A protein surface built from β-strands poses two chemical problems at once. Its backbone offers hydrogen bonds only to a partner in the proper register, while its side chains mix greasy patches with charged groups that are costly to take out of water. The surface in this case belonged to a molecular chaperone from Edwardsiella, and the partner was an 88-residue minibinder. All structures and binding effects described here came from computation, not from measurement.

Target sequence: MNRLTTILIMSLALSGGPSALAAGGLSLAQTRVVYPGDKSSIALGVNNSSQHDVWLLRGWVAEAESQQKSSAFVVTPPLYRLDAGNEVQLRINALNTAALPADRESLFYLNVLAIPPTAEPTPSSQGDTHGNVSFAINTRIKLFYRPAAIVDNQAVKAAYSQIRAYPDPRGVTLHNPSPYYLTLNATQIDQREAQGKGQDFMLAPYGELTIAHRGQAREISYQVIGDYGGRSTRYTITPLPSAGRSTHAE

Starting binder sequence: DDFDFFFDLDDIEDILDNFDFAIVIPVTRDSDDFGSLLNSDKVTFKLDGREVKLTKEQLKKLKKFLRKALEFGNDEDEESILIILFRF

In silico complex, binder last:
Amino acid sequence: MNRLTTILIMSLALSGGPSALAAGGLSLAQTRVVYPGDKSSIALGVNNSSQHDVWLLRGWVAEAESQQKSSAFVVTPPLYRLDAGNEVQLRINALNTAALPADRESLFYLNVLAIPPTAEPTPSSQGDTHGNVSFAINTRIKLFYRPAAIVDNQAVKAAYSQIRAYPDPRGVTLHNPSPYYLTLNATQIDQREAQGKGQDFMLAPYGELTIAHRGQAREISYQVIGDYGGRSTRYTITPLPSAGRSTHAE
Amino acid sequence: DDFDFFFDLDDIEDILDNFDFAIVIPVTRDSDDFGSLLNSDKVTFKLDGREVKLTKEQLKKLKKFLRKALEFGNDEDEESILIILFRF
């Protein structure tokens, strides 16, 4: 029997700082994951701190650009019943990473879908007298594949202070000269909060990001979100002259 | 595995096929959108000309999910998507 499901997408924005999402008492042990390329598996804890709720968990890794399930990783077990008050360790296994660059991080997203058991397709036990409303929640966090050649805690931390800023007619361009993704937090330009939020200010390896700003930016400051979700000390940089960049205006 | 499991609707298609409507709500940064919802004792959705009134238990559960998702200190690295599934 084909059912026509009408899907309505609503956009909600939540203002606030970092937290573990605790909908229904469910929380992940980390808000981002680094996968070291020299490991065949890593673990991620999922905790159900509710007193009564039971969750069915599904986990998978998605490609950053296509949003499709990645063949590079598998999450096990493929389905898990997480009872109230319990915790499980999901395992993430690298399967096919040979095509990934060896000299820079690659970005993926880990998804953990929590389904209440009553959301499974079952006939209504109340006949046709009751509507059924069920709630499911998906939690999505960044997963950074870090090739073995660049697994180096000192180099990662050194990258935080190596961001360069350049003047841009639209504002200021930040450049990441490192092989790591750098996620900025609490970014300020001339001591005012920059437009956009932390996720808008993730710098890809060797990548650039332009932040809108009226007038000439004189000072940029930021924190970096570390491998385990912690915030670094605040860094302050001054834009460099644009002369000597290899950018070419069309 | 040969089918697309990404967070898109394909990953929950087997669940969606058993329901008439799905509301997909990315929970990001605007708590003001749900202020009146969290304070109401009655909630009705209008879905394609149809009114769906939540029971008290359904409303309590919805508020629990939303309140948790809207707590201050949400990590900008972590995104939540609430999926509300309706069957008539």

In the starting model, the binder's C-terminal strand paired with the target strand running from Asn132 to Arg140. The binder's third helix lay against the target's Val133, Phe135 and Trp55, and its first helix met the target's Arg58, Trp60, Leu113 and Ile115. Each mutant was made by swapping binder residues in the best design so far and was compared with that design.

The first mutant was Phe6Tyr + Asn74Thr + Asp77Glu. The binder's Phe6 had rested on the target's Gln67, Asn74 had no steady contact, and Asp77 had touched the target's Thr31 and Ile225 while forming salt bridges with Arg32 and Lys142. The mutant ranked about level with the start and was set aside. Tyr6 added packing and a backbone hydrogen bond to the target's Arg140, and Glu77 kept the salt bridges but left Thr31, with no net benefit.

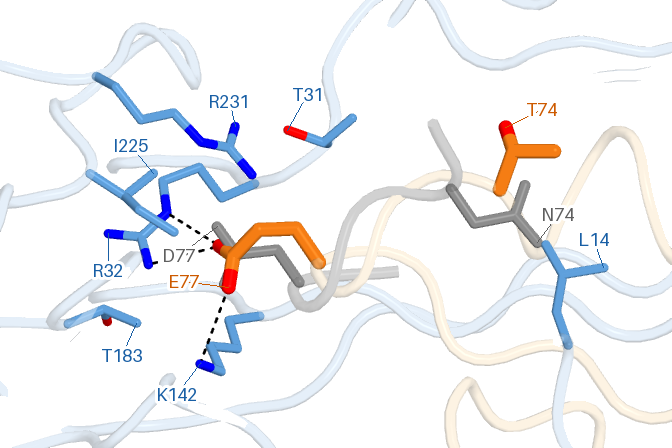
Asp77Glu and Asn74Thr near the target's Thr31, Arg32 and Lys142, with old side chains gray, new ones orange and target residues blue. Each close-up shows one of several predicted models, with close polar atoms joined by dashes; some don't hold up in repeat predictions, and the text doesn't count them.

In Ile25Met + Phe34Leu + Asp75Glu, the main contact at stake was a hydrogen bond from the binder's loop residue Asp75 to the target's Thr31. Ile25 had only grazed the target's Met10, and Phe34 had no lasting contact. Predicted affinity was essentially unchanged, and the swaps were dropped. The pose shifted and Glu75 touched Thr31 without the hydrogen bond, suggesting that this bond was dispensable.

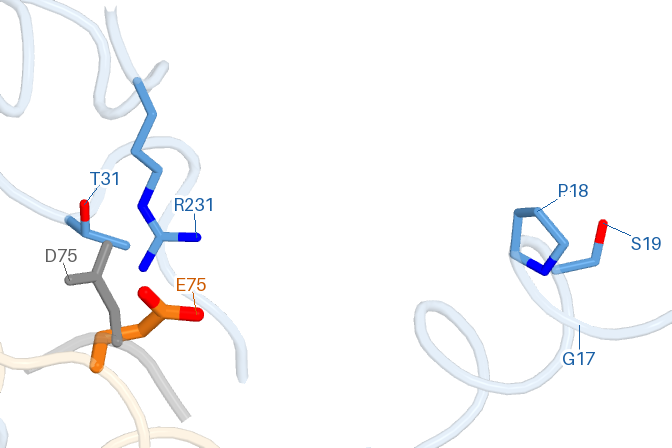
Asp75Glu beside the target's Thr31 and Arg231.

Phe65Leu + Ile84Glu altered a helix residue and a strand residue that both lay on the target's Phe135, with the binder's Phe65 also reaching the target's Trp55. This mutant was far less likely to bind, by the model, and was discarded. No reliable pose emerged. A carboxylate against an aromatic ring would pay heavily for lost water, although the smaller side chain at 65 may have shared the blame.

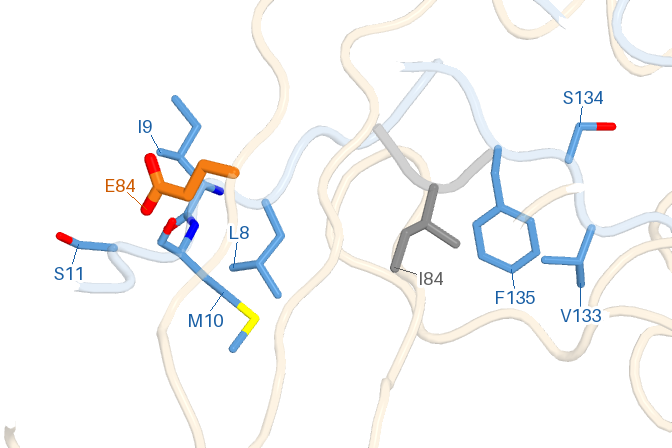
Ile84Glu laid onto the earlier design's pose, near the target's Val133, Ser134 and Phe135.

Ala22Val + Phe86Glu changed two binder strands. Ala22 had a backbone hydrogen bond with the target's Thr6, and Phe86 had covered the target's Val133. The pair scored far below the start and was not kept. The model could not place the binder with confidence, plausibly because a charge had replaced a hydrophobic contact, though the valine was not tested alone.

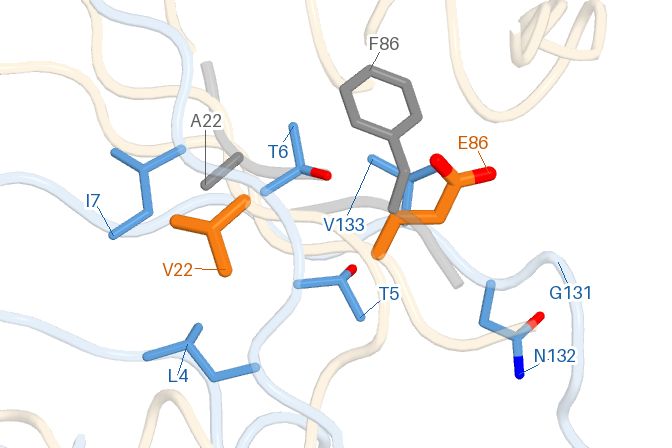
Phe86Glu and Ala22Val with the target's Val133 and Thr6.

Next came Ile23Tyr + Asn74Leu. The binder's Ile23 had leaned on the target's Met10, whereas Asn74 had no steady partner. The mutant was expected to bind about as well as the start, which stayed in place. The larger Tyr23 reached the target's Leu8 as well as Met10, but the added contact brought no evident advantage.

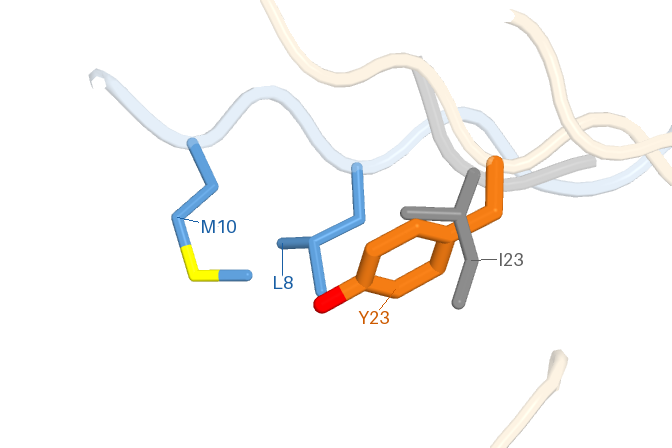
Ile23Tyr beside the target's Leu8 and Met10.

Phe72His + Glu76Tyr + Ile84Tyr replaced a helix residue with no steady contact, a loop residue that brushed the target's Asn185, and the strand residue lying on the target's Phe135. It was expected to be a much weaker binder and was rejected. No dependable pose was found. Tyrosine may have been too bulky or too polar for position 84, but the other swaps could also have contributed.

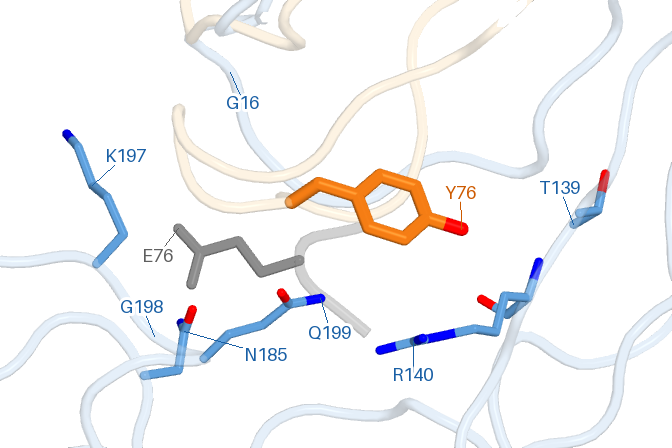
Glu76Tyr laid onto the earlier design's pose, near the target's Asn185, Lys197 and Gly198.

Phe19Tyr + Phe72Met exchanged two binder phenylalanines. Phe19 had sat against the target's Ala119 and Ser134, while Phe72 had no settled contact. The pair was expected to enhance affinity and became the best design so far. Tyr19 traded its packing for a backbone hydrogen bond to the target's Thr5, and Met72 reached the target's Thr139. Flexible methionine may have fitted beside the paired strands more easily than a rigid ring, although either swap could account for the gain.

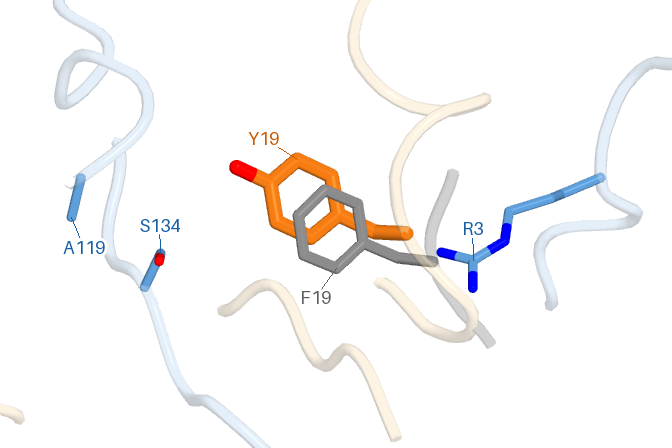
Phe19Tyr with the target's Arg3, Ala119 and Ser134.

Leu9Phe + Phe65His + Ile83Thr followed. The binder's Leu9 had touched the target's Ile7; Phe65 had contacted the target's Trp55, Phe135 and Ile137; and Ile83 had both packed and paired backbones with the target's Ala136. The mutant ranked lower and was abandoned. Phe9 and His65 kept the same neighbours, while Thr83 retained only the backbone bond. A more polar ring in a hydrophobic patch, or the lost packing at 83, could explain the decline.

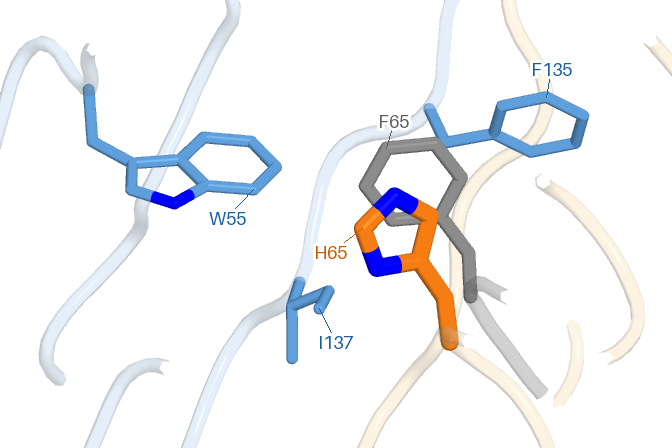
Phe65His against the target's Trp55, Phe135 and Ile137.

In Asp77Glu + Ile81Thr, the binder's Asp77 had been salt-bridged to the target's Arg32 and Lys142 and had touched Thr31 and Ile225, while Ile81 had paired through its backbone with the target's Asn138. This mutant scored above the best design so far and replaced it. The salt bridges and backbone bond survived, although Glu77 left Thr31 and approached the target's like-charged Asp200. The contacts did not explain the gain. Threonine favors strands and may have suited its polar neighbour, particularly as Asp77Glu had brought no gain in other company.

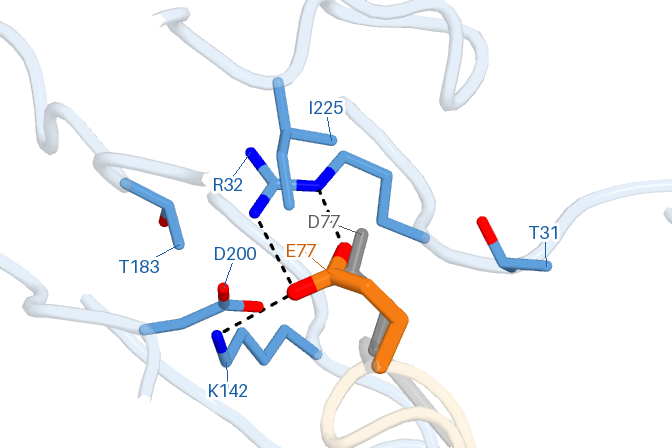
Asp77Glu among the target's Arg32, Lys142, Asp200 and Ile225.

Asp20Glu + Lys61Glu involved a binder aspartate that formed a salt bridge with the target's Arg3 and a backbone bond with Thr6, and a lysine that lay on the target's Phe135. The ranking hardly moved, and neither swap was retained. Glu20 lost the salt bridge but held the backbone bond. Glu61 still touched Phe135, which suggested that the carbon stem mattered more there than the charge at its tip.

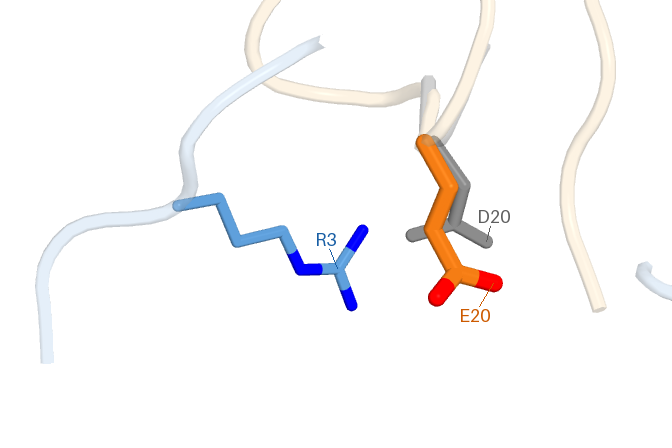
Asp20Glu beside the target's Arg3.

Ser36Trp + Phe45Asn + Phe88Ser changed binder residues that had no steady contact with the target. The combination was expected to reduce affinity and was dropped. Trp36 and Asn45 now touched the target's Met10 and Leu8, respectively, but the binder's Phe65 lost the target's Trp55, and backbone bonds to the target's Arg140 and His130 disappeared. Removing Phe45 may have disturbed the binder's own packing.

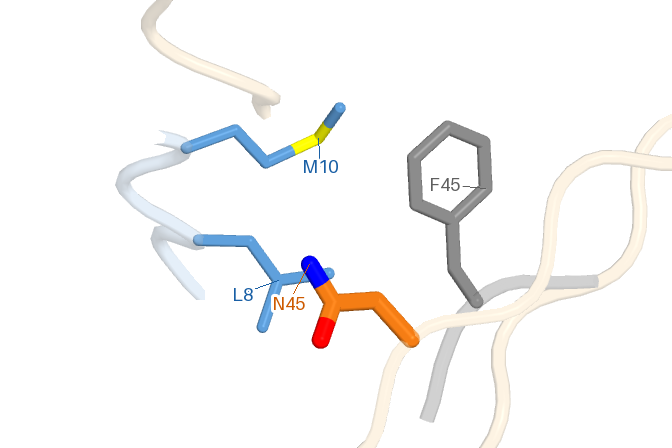
Phe45Asn near the target's Leu8 and Met10, with the old binder laid onto the new pose.

Asn39Thr + Phe45Val likewise lay away from the interface, in the binder's second helix and second strand. The mutant was expected to be a weaker binder and was not adopted. Neither new residue reached the target, and the lost salt bridge from the binder's Asp20 to the target's Arg3 explained little. Both mutants lacking Phe45 had ranked lower, consistent with a role for that ring in supporting the fold.

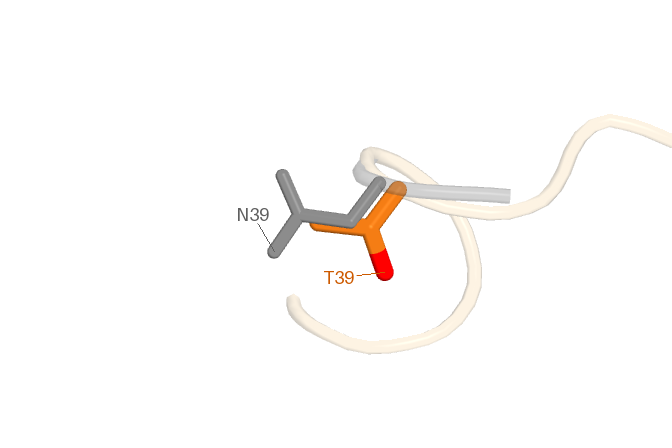
Asn39Thr, with the old binder laid onto the new pose and no target residue close enough to be drawn.

Asp8Ala + Ser40Leu altered two binder loops. Asp8 had a backbone bond with the target's Gln67 and rested on Gln68, while Ser40 had no regular partner. The mutant scored below the best design so far and was set aside. Ala8 preserved both contacts and Leu40 made none, so the cause was unclear, though the binder's Met72 did lose the target's Thr139.

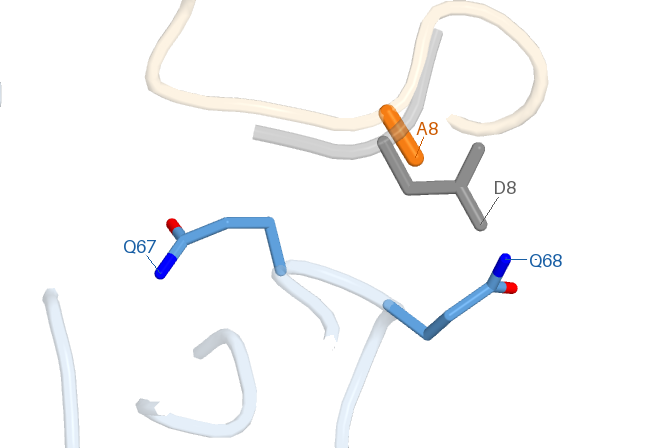
Asp8Ala beside the target's Gln67 and Gln68.

In Asp11Phe + Lys60Glu + Arg67Asp, only the binder's Asp11 had a steady role, hydrogen-bonding to the target's Trp60 and touching Lys69. The mutant was about equally likely to bind, by the model, and was not taken forward. Phe11 gave up that hydrogen bond but still packed on both residues, adding packing and a backbone bond to the target's Arg58. The site seemed to accept either polar or aromatic contact.

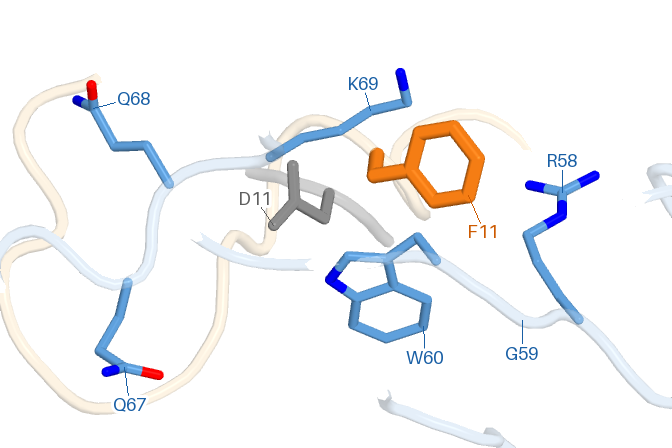
Asp11Phe among the target's Arg58, Trp60 and Lys69.

Val24Pro + Leu62Phe + Arg87Lys touched separate parts of the interface. The binder's Val24 had paired backbones with the target's Leu8, Leu62 had lain on the target's Phe135, and Arg87 had hydrogen-bonded to the target's Ala119 and Asn132. The mutant ranked higher and became the best design so far. In a shifted pose, Pro24 lost its contact, Lys87 kept only the backbone pairing with Asn132, and the binder's Lys68 gained a salt bridge to the target's Asp53. Phe62 stayed on Phe135, where a larger aromatic surface may have outweighed the lost bonds, though its effect was not isolated.

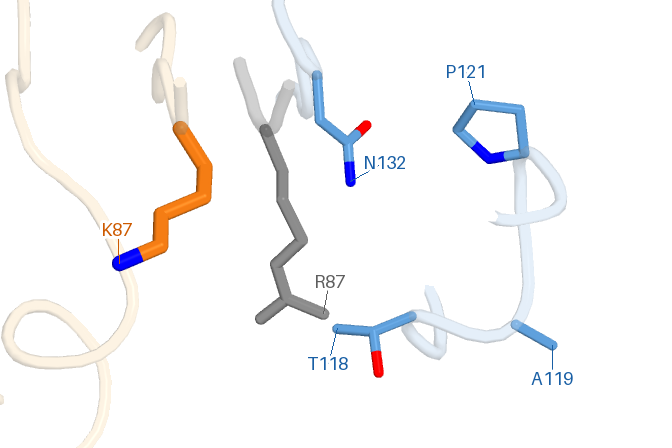
Arg87Lys near the target's Ala119, Pro121 and Asn132.

Glu78Gln + Ser80Ile + Ile84Val ran along the binder's pairing strand and the loop before it. Glu78 had touched the target's Thr31 and Ile141, Ser80 had skimmed Asn138 and Thr139, and Ile84 had rested on Phe135. The mutant was expected to be a stronger binder, and all three swaps were carried forward. Gln78 and Ile80 both packed on the target's Thr139, Val84 stayed on Phe135, and the binder's Glu76 gained a hydrogen bond to the backbone of the target's Gly198. Removing a charge near Ile141 and adding a branched, strand-favoring side chain probably suited this largely nonpolar face.

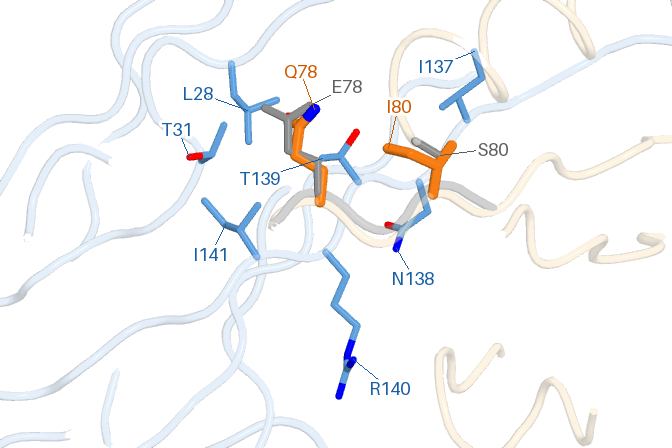
Glu78Gln and Ser80Ile along the target's Thr31, Thr139 and Ile141.

Ile12Trp + Asn18Gly changed the binder's first helix, where Ile12 had packed on the target's Trp60 and Leu113 and Asn18 had no steady contact. Predicted affinity stayed about the same, and the swaps were left behind. Trp12 also reached the target's Asn138, but the pose shifted, the binder's Asp14 and Ile15 lost the target's Arg58, and Ile15 left Ile115. Gains and losses appeared to cancel.

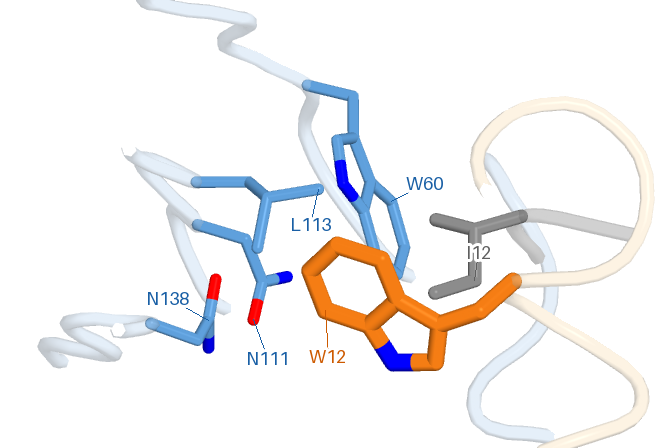
Ile12Trp near the target's Trp60, Leu113 and Asn138, with the old binder laid onto the new pose.

In Phe62Val + Glu76Leu + Glu79Asp, the binder's Phe62 had covered the target's Phe135, Glu76 had touched Lys197 and hydrogen-bonded to Gly198, and Glu79 had a backbone bond and a salt bridge with Arg140. The mutant ranked far lower and was discarded. Asp79 kept its interactions, Leu76 merely touched Gly198, and Val62 still met Phe135. Valine offers less surface and sits poorly in helices, which made it a likely cause alongside the lost hydrogen bond.

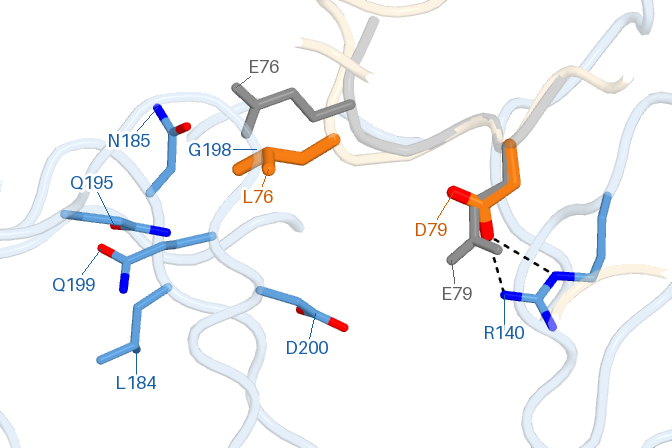
Glu79Asp and Glu76Leu near the target's Arg140 and Gly198.

The best design overall was therefore the one produced by Glu78Gln + Ser80Ile + Ile84Val, which also carried Phe19Tyr, Val24Pro, Leu62Phe, Phe72Met, Asp77Glu, Ile81Thr and Arg87Lys. It ranked far above the start, and its interface was predicted with confidence.

Final binder sequence: DDFDFFFDLDDIEDILDNYDFAIPIPVTRDSDDFGSLLNSDKVTFKLDGREVKLTKEQLKKFKKFLRKALEMGNDEEQEITLIVLFKF

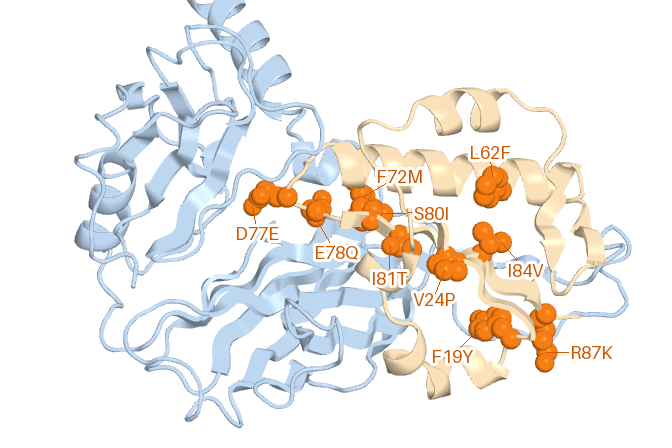
The whole final complex, with the target pale blue, the binder pale orange and side chains that differ from the start as orange spheres.

The predictions favored a binder whose residues 79, 81, 83, 85 and 87 paired backbones with the target's Arg140, Asn138, Ala136, Ser134 and Asn132. Beside that pairing they favored hydrophobic cover: binder phenylalanines at 62 and 65 and a compact aliphatic residue at 84 on the target's Phe135, Phe86 on the target's Val133, Ile80 on its Thr139, and Met72 on its Leu26 and Ile137. Around the edge, the preferred design set acidic residues at 14, 77 and 79 against the target's Arg58, Arg32 and Arg140, Lys68 against the target's Asp53, and a neutral glutamine at 78 near the target's Ile141, while the binder's Ile12 and Ile15 covered the target's Leu113 and Ile115.

Because the swaps came in groups, the warnings applied to combinations. The predictions disfavored mutants with a charge at binder positions 84 or 86, a tyrosine at 84, a valine at 62, a smaller or more polar residue at 65, or the loss of Phe45. Larger side chains at 11, 12 and 23 added contacts without raising predicted affinity.